Mutations in a minibinder against a Nudix hydrolase domain-containing protein

The target was a Nudix hydrolase domain-containing protein from Actinomycetota.

Target sequence: MTLPRISVSVKAAILHDDQVLLLSYDDHSGFHYNLPGGKAQEGENLRAAVHRKVAQETGLAVAADRLLLVTEYVPAAWNNEFGTVHKTQFTFLARPLGNTTTPRFQDPPDPIQVGFEWTPVDRLTEVYLLPRIGEPLVAALHGRLRDPFIDRW

Starting binder sequence: GRIDVRLPDATIRVVAFRDRSGRAMVQVDINVYEKGPGDLAILRRRFAFLLPVRDAARLRRILEHMRERFAGDPKMREVWQRAIEALDEALS

A model of the two together, with the target as the first chain:
């Protein structure tokens, strides 16, 4: 039995040498990018969730820093275009802690993830991010985002 | 197999291997550098892809899309073209 609830997730904009780490996916929605991250667990604070999910998805140790933006998806408002689950996603700035910035693929690999790339901040709007947060993300990274609440997907 | 390609401002590596469960996999790694102060090479872009060898045609299509993404950048277009050729060679 499942009860209706809002899915809470965290994402990390991992910043290194003016570049952000993106993961690439190729599934039924086509080729696209997303930030590393995932669902928070009950009893876990969101910055801890960033550390855990980044380690799981990339093998990198990161420190979660300031909140950059929050994204909301309300399925009915989008006629379920991006699925039937109400989602709230907190995107944090993060910085590598370890001696390497080379991500590792999961073992076993995530079947829908096909790759990763380090992308310069000023090129983030050149890629197809889902959710479509490229412009507000660049603004937030430059300290220029006036309203961090992004109620689109 | 393993194919290493060195270009003036980039390296490309394609490796076919078996993972821990015995599944045939292919990984493509691309590093792109720019000249910095004093002719120092600065790593500016890094890409990696990992798919099963049975999905090689799909991987090839992804590399073709990347080539199109960089169509206005002759250096990067060459990098992606050479990555496609290296993939074909490694799996031939």
């Amino acid at each position: 039995m499942t009860l209706p609830r809002i899915s809470v997730s965290v994402k990390a904009a991992i910043l290194h040498d003016d570049q952000v780490l993106l993961l690439s996916y190729d599934d039924h929605s086509g080729f696209h990018y997303n930030l590393p991250g995932g669902k928070a667990q009950e009893g876990e604070n969101l910055r801890a969730a960033v550390h855990r999910k980044v380690a799981q998805e990339t093998g990198l140790a990161v420190a979660a820093d300031r909140l950059l933006l929050v994204t909301e998806y309300v399925p009915a408002a989008w006629n379920n275009e991006f699925g039937t689950v109400h989602k709230t996603q907190f995107t944090f700035l993060a910085r590598p802690l370890g001696n390497t910035t080379t991500p590792r693929f999961q073992d076993p690999p995530d079947p829908i993830q096909v790759g990763f790339e380090w992308t310069p901040v000023d090129r983030l709007t050149e890629v197809y991010l889902l959710p479509r947060i490229g412009e507000p993300l660049v603004a937030a990274l430059h300290g220029r985002l006036r309203d961090p609440f992004i109620d689109r997907w | 197999g393993r194919i290493d390609v060195r270009l003036p401002d980039a390296t490309i590596r394609v490796v076919a291997f078996r993972d821990r469960s015995g599944r045939a996999m292919v990984q493509v790694d691309i590093n792109v550098y720019e000249k910095g102060p004093g002719d120092l090479a600065i790593l500016r872009r890094r890409f990696a892809f990992l798919l099963p060898v049975r999905d090689a045609a799909r991987l090839r299509r992804i590399l073709e899309h990347m080539r199109e993404r960089f169509a206005g950048d002759p250096k990067m277009r060459e990098v992606w073209q050479r990555a496609i050729e290296a993939l074909d060679e490694a799996l031939s």

All structures and outcomes were computed rather than measured, with binding judged from predicted models of each complex.

1. The modeled complex suggested that asparagine in place of Met66, in the binder's first helix, greatly loosened binding relative to the starting design. Methionine had rested against the target's Phe31, whereas the mutant could not be placed with confidence. A short, polar amide was probably a poor partner for that aromatic ring.

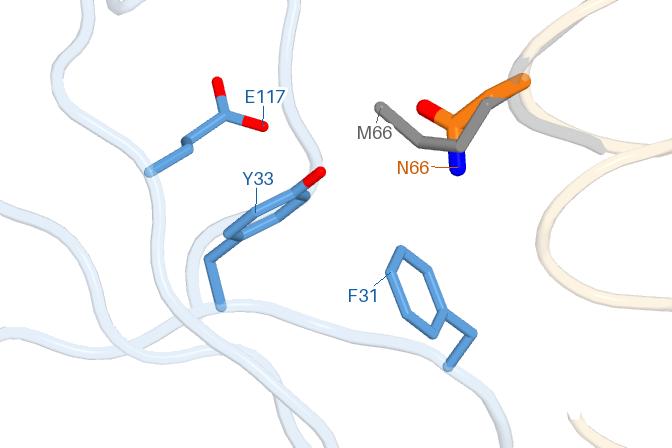
Asparagine (orange) in place of Met66 (gray), overlaid on the earlier pose, with target residues Phe31, Tyr33 and Glu117 (blue). In every panel, a dashed line is a polar contact in that particular model; only those that persist from model to model count as bonds in the text.

2. Predicted affinity fell sharply with lysine in place of Ile62, one helical turn earlier. Isoleucine had lain against the target's Phe31 and Val114. Lysine found no lasting contact and the binder adopted a different pose, suggesting that this nonpolar patch did not accommodate a charge.

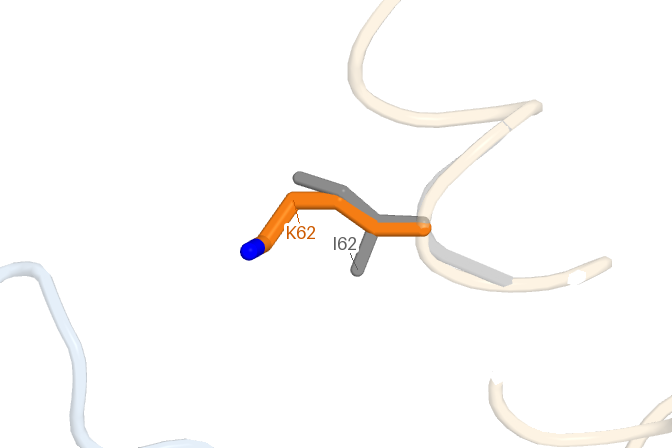
Lysine in place of Ile62, with the old binder overlaid on the new pose.

3. Compared with the working design, still the starting sequence, the binder carrying methionine in place of Phe49 showed a predicted loss of affinity. This residue of the fourth strand had only grazed the target's Ser24, Phe105, Val114 and Gly115. Methionine packed against Phe105, but the pose shifted. Despite new contacts with the target's Thr102, the binder's Arg20 lost its salt bridge to Asp107, and its Arg44 approached the target's like-charged Arg123.

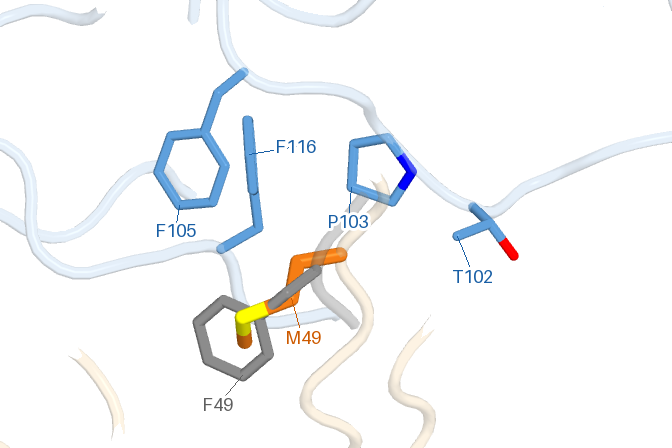
Methionine in place of Phe49, with the old binder overlaid on the new pose, near target Thr102, Pro103, Phe105 and Phe116.

4. Glutamate in place of Ile62 was evaluated for its effect on binding, and the prediction was strongly unfavorable. No reliable pose emerged to replace the one in which isoleucine met the target's Phe31 and Val114. Since charges of both signs had fared badly, the loss of nonpolar packing was the likely common cause.

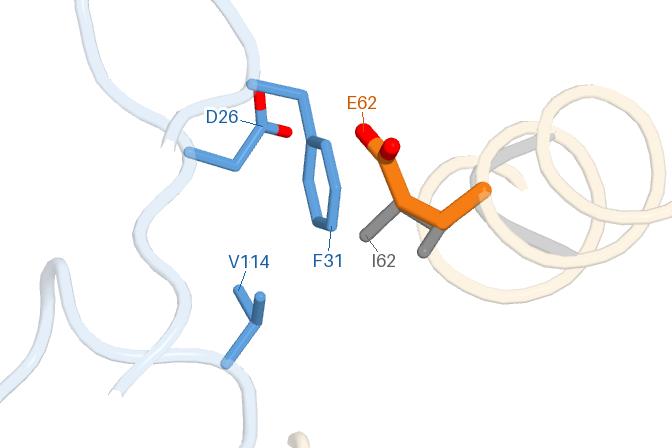
Glutamate in place of Ile62, overlaid on the earlier pose, with target Asp26, Phe31 and Val114.

5. Modeling indicated that asparagine in place of Ile62 weakened binding greatly. Asparagine still touched the target's Val114 but no longer Phe31, and the salt bridge from the binder's Arg58 to the target's Asp26 disappeared. Even an uncharged polar group of similar size seemed unable to stand in for the hydrocarbon.

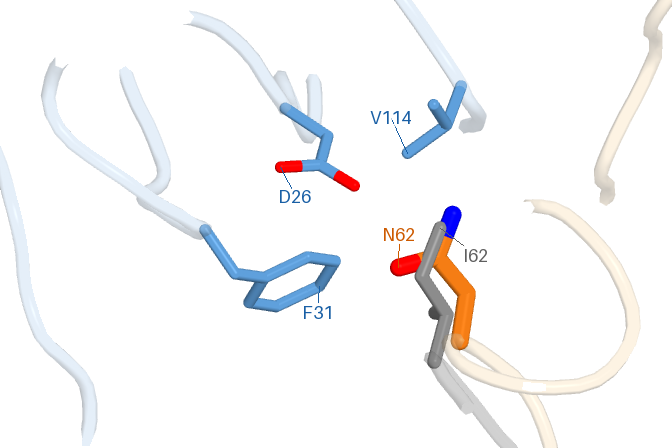
Asparagine in place of Ile62, with target Asp26, Phe31 and Val114.

6. With tyrosine in place of Phe47, in the binder's fourth strand, predicted affinity dropped steeply. Both rings lay against the target's Glu117, so the contacts did not explain the result. The added hydroxyl may have been difficult to fit or to satisfy with a hydrogen bond.

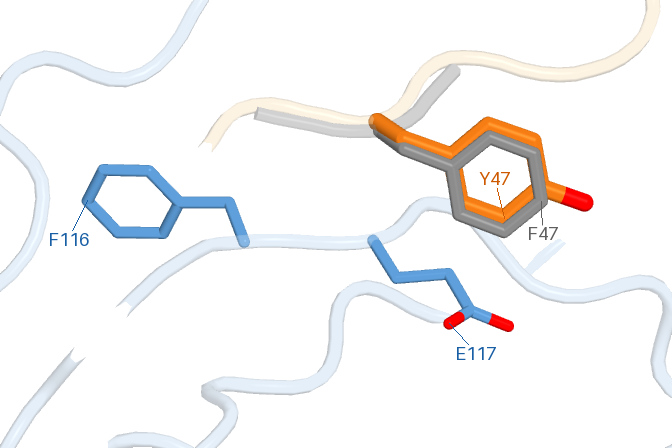
Tyrosine in place of Phe47, with target Phe116 and Glu117.

7. Relative to the working design, the binder with glycine in place of Ala57 showed a large predicted gain in affinity. Neither residue, in the first helix, made persistent contact with the target. Elsewhere, the binder's Leu43 lost a backbone hydrogen bond to the target's Gln19, and its Met66 eased away from Phe31. These changes did not account for the gain, although glycine's backbone freedom might have helped the helix settle. This became the working design.

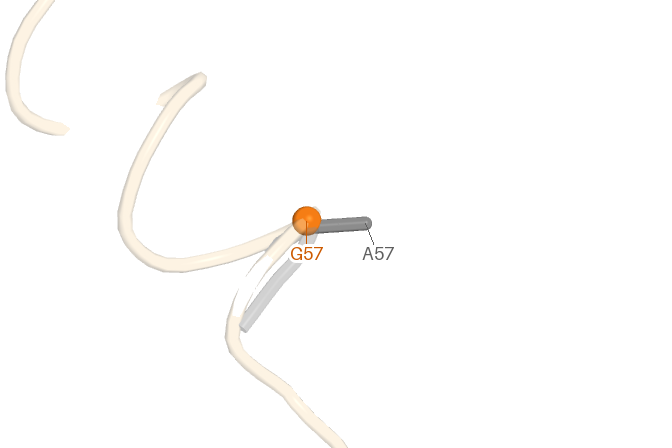
Glycine in place of Ala57, with no target residue near enough to be shown.

8. Leucine in place of Met66, tested on the Gly57 design, was predicted to be unfavorable for binding. Methionine now only brushed the target's Phe31, Tyr33 and Glu117. Leucine packed against Phe31, and the binder's Ile62 gained contact with the target's Asp26, so lost contacts were not the explanation. The branched side chain perhaps fitted less well than flexible methionine.

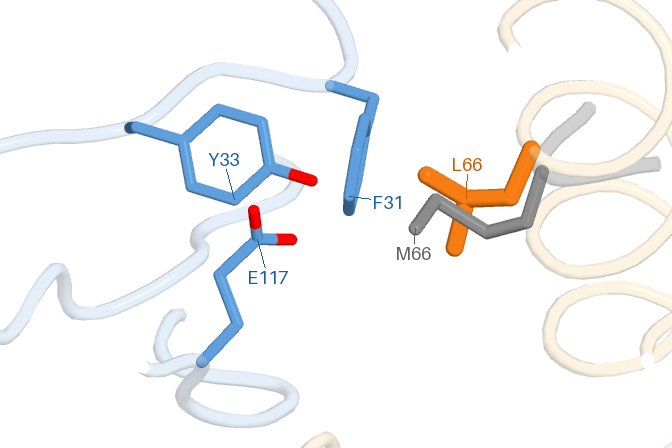
Leucine in place of Met66, with target Phe31, Tyr33 and Glu117.

9. The model suggested that glutamate in place of Ala48, in the fourth strand, loosened binding considerably. Alanine had sat against the target's Phe105 and Phe116 while forming a backbone hydrogen bond with the latter. Glutamate kept that bond but lost the packing, and the binder's Gln27 also left Phe105. A carboxylate is costly to strip of water, and these rings probably offered little in return.

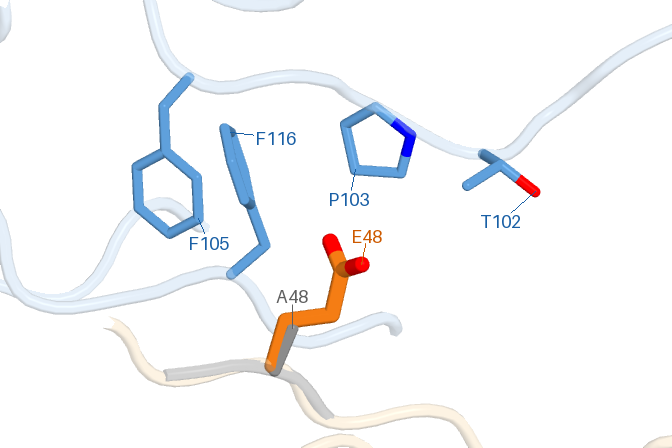
Glutamate in place of Ala48, with target Thr102, Pro103, Phe105 and Phe116.

10. Computed affinity went far down with phenylalanine in place of Arg58, in the first helix. Arginine had formed a salt bridge with the target's Asp26, which an uncharged ring could not reproduce. The mutant had no dependable pose, consistent with this charge pair helping to anchor the helix.

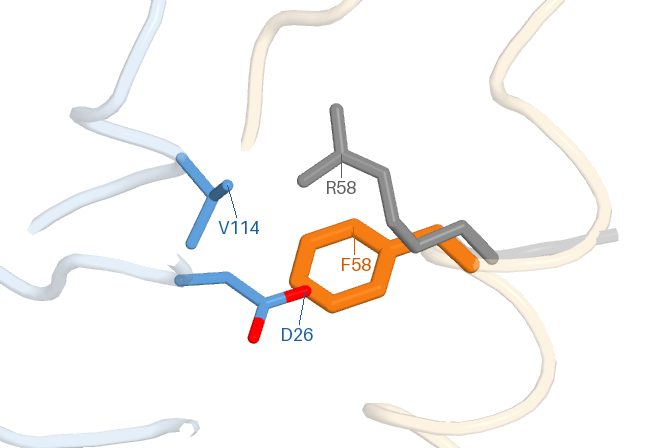
Phenylalanine in place of Arg58, overlaid on the earlier pose, with target Asp26 and Val114.

11. Against the working design, the binder bearing tyrosine in place of Leu51 lost predicted affinity. This strand position kept its contact with the target's Val114, and tyrosine added packing and a hydrogen bond with Asp26. However, the binder's Arg46, Ile62 and His65 lost their packing against the target's Trp118, Val114 and Phe31, respectively. The larger ring apparently gained its contacts at the expense of others.

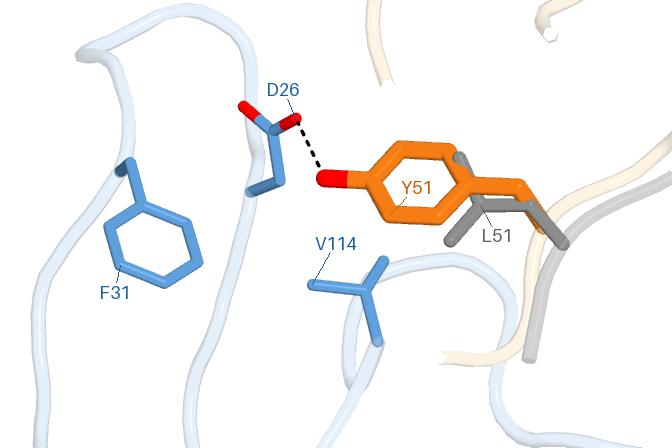
Tyrosine in place of Leu51, with target Asp26, Phe31 and Val114.

12. For methionine in place of Arg69, in the first helix, the predicted effect on binding was about neutral. Arginine had made a hydrogen bond to the target's Tyr33 and a salt bridge to Glu117, while methionine held no regular contact. New packing of the binder's Ile62 and Met66 against the target's Asp26 and Phe31 may have compensated, or the polar links may have contributed little. The working design kept Arg69.

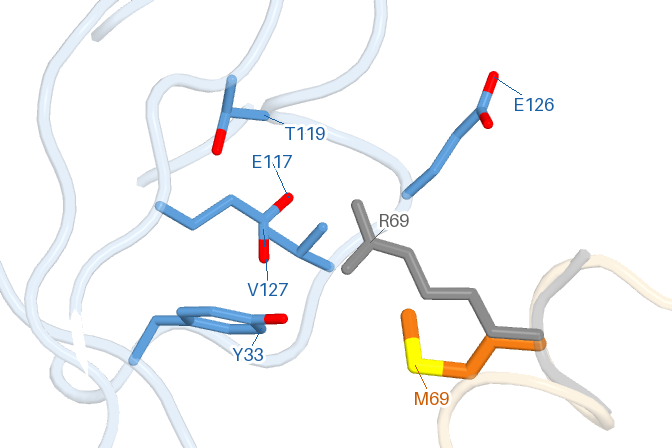
Methionine in place of Arg69, with target Tyr33, Glu117, Thr119, Glu126 and Val127.

13. Modeling suggested that lysine in place of Met66 made binding much weaker. Methionine's light contacts with the target's Phe31, Tyr33 and Glu117 gave way to an uncertain pose, despite the opposite charge available on Glu117. Lysine and asparagine had both cost more than leucine, pointing to a preference for a nonpolar side chain.

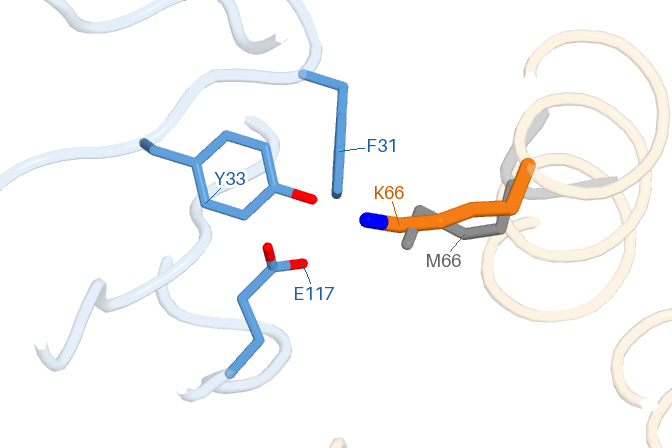
Lysine in place of Met66, overlaid on the earlier pose, with target Phe31, Tyr33 and Glu117.

14. Predicted affinity went down sharply when methionine in place of Phe49 was tried again, now alongside Gly57. Phenylalanine had only skimmed the target's Phe105, Val114 and Gly115, yet the mutant yielded no trustworthy pose. Both tests suggested that the ring mattered beyond its direct contacts, possibly by supporting the binder's own fold.

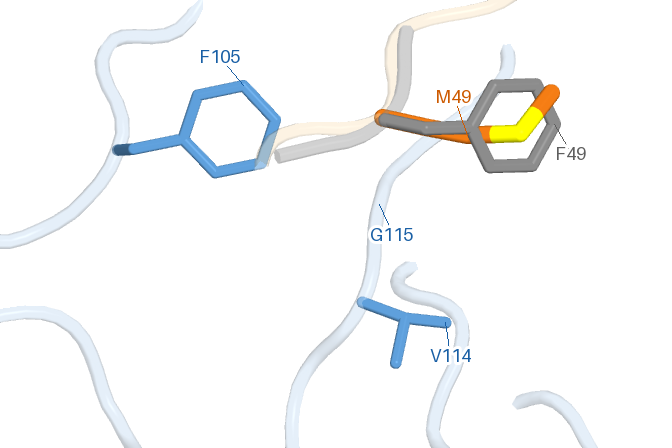
Methionine in place of Phe49, overlaid on the earlier pose, with target Phe105, Val114 and Gly115.

15. In comparison with the working design, the binder carrying phenylalanine in place of Leu50 showed lower predicted affinity. Both strand residues touched the target's Phe105 and formed a backbone hydrogen bond with Val114. The ring traded leucine's contact with Pro109 for packing against Val114 and Gly115, while the binder's Phe49 and Met66 engaged the target's Phe31. The contacts gave no clear reason for the loss, though leucine's shape may have suited the site better.

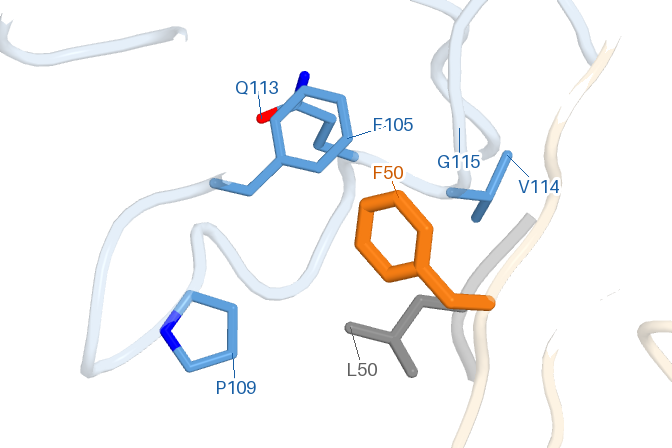
Phenylalanine in place of Leu50, with target Phe105, Pro109, Gln113, Val114 and Gly115.

16. Methionine in place of Ala48 was assessed for binding, and the prediction was favorable. It retained alanine's backbone hydrogen bond and its packing against the target's Phe105 and Phe116, and also reached Pro103. The binder's Arg46 gained a hydrogen bond to the target's Thr102, while its Gln27 lost contact with Phe105. Unlike glutamate, this long, nonpolar side chain probably filled the space among the rings without burying a charge. The mutation was kept.

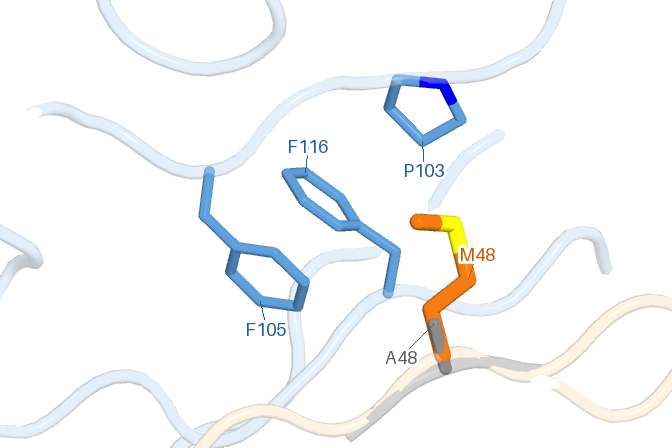
Methionine in place of Ala48, with target Pro103, Phe105 and Phe116.

The best design combined Gly57 and Met48. It had a confidently modeled interface and was predicted to bind far better than the starting design.

Final binder sequence: GRIDVRLPDATIRVVAFRDRSGRAMVQVDINVYEKGPGDLAILRRRFMFLLPVRDAGRLRRILEHMRERFAGDPKMREVWQRAIEALDEALS

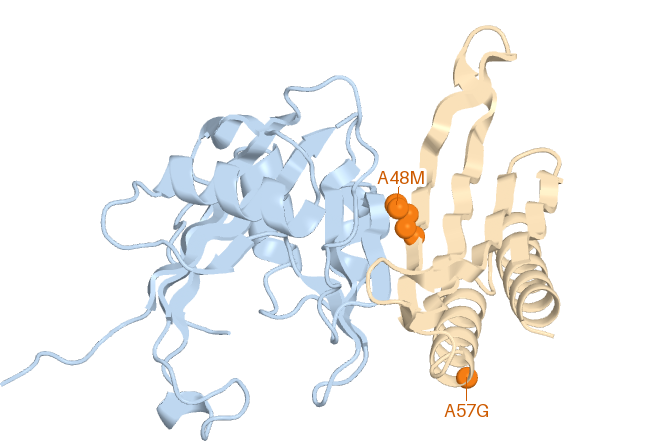
The final complex, with the target pale blue, the binder pale orange and the side chains that differ from the start as orange spheres.

Overall, the predictions favored a binder that paired its fourth strand with the target's, through backbone hydrogen bonds from positions 46, 48 and 50 to Trp118, Phe116 and Val114. Position 48 did best with a long, nonpolar side chain against the target's Pro103, Phe105 and Phe116. Phenylalanine was preferred at binder positions 47 and 49, and leucine at 50 and 51.

In the helix, the models favored nonpolar Ile62 and Met66 over the target's Phe31 and Val114, positively charged Arg58 opposite Asp26, and glycine at 57 for reasons the contacts left unexplained. The binder's Arg69 appeared replaceable. The predictions argued against charged or polar side chains at 62 and 66, an acid at 48, a hydroxyl on the ring at 47, and aromatic rings at 50, 51 and 58.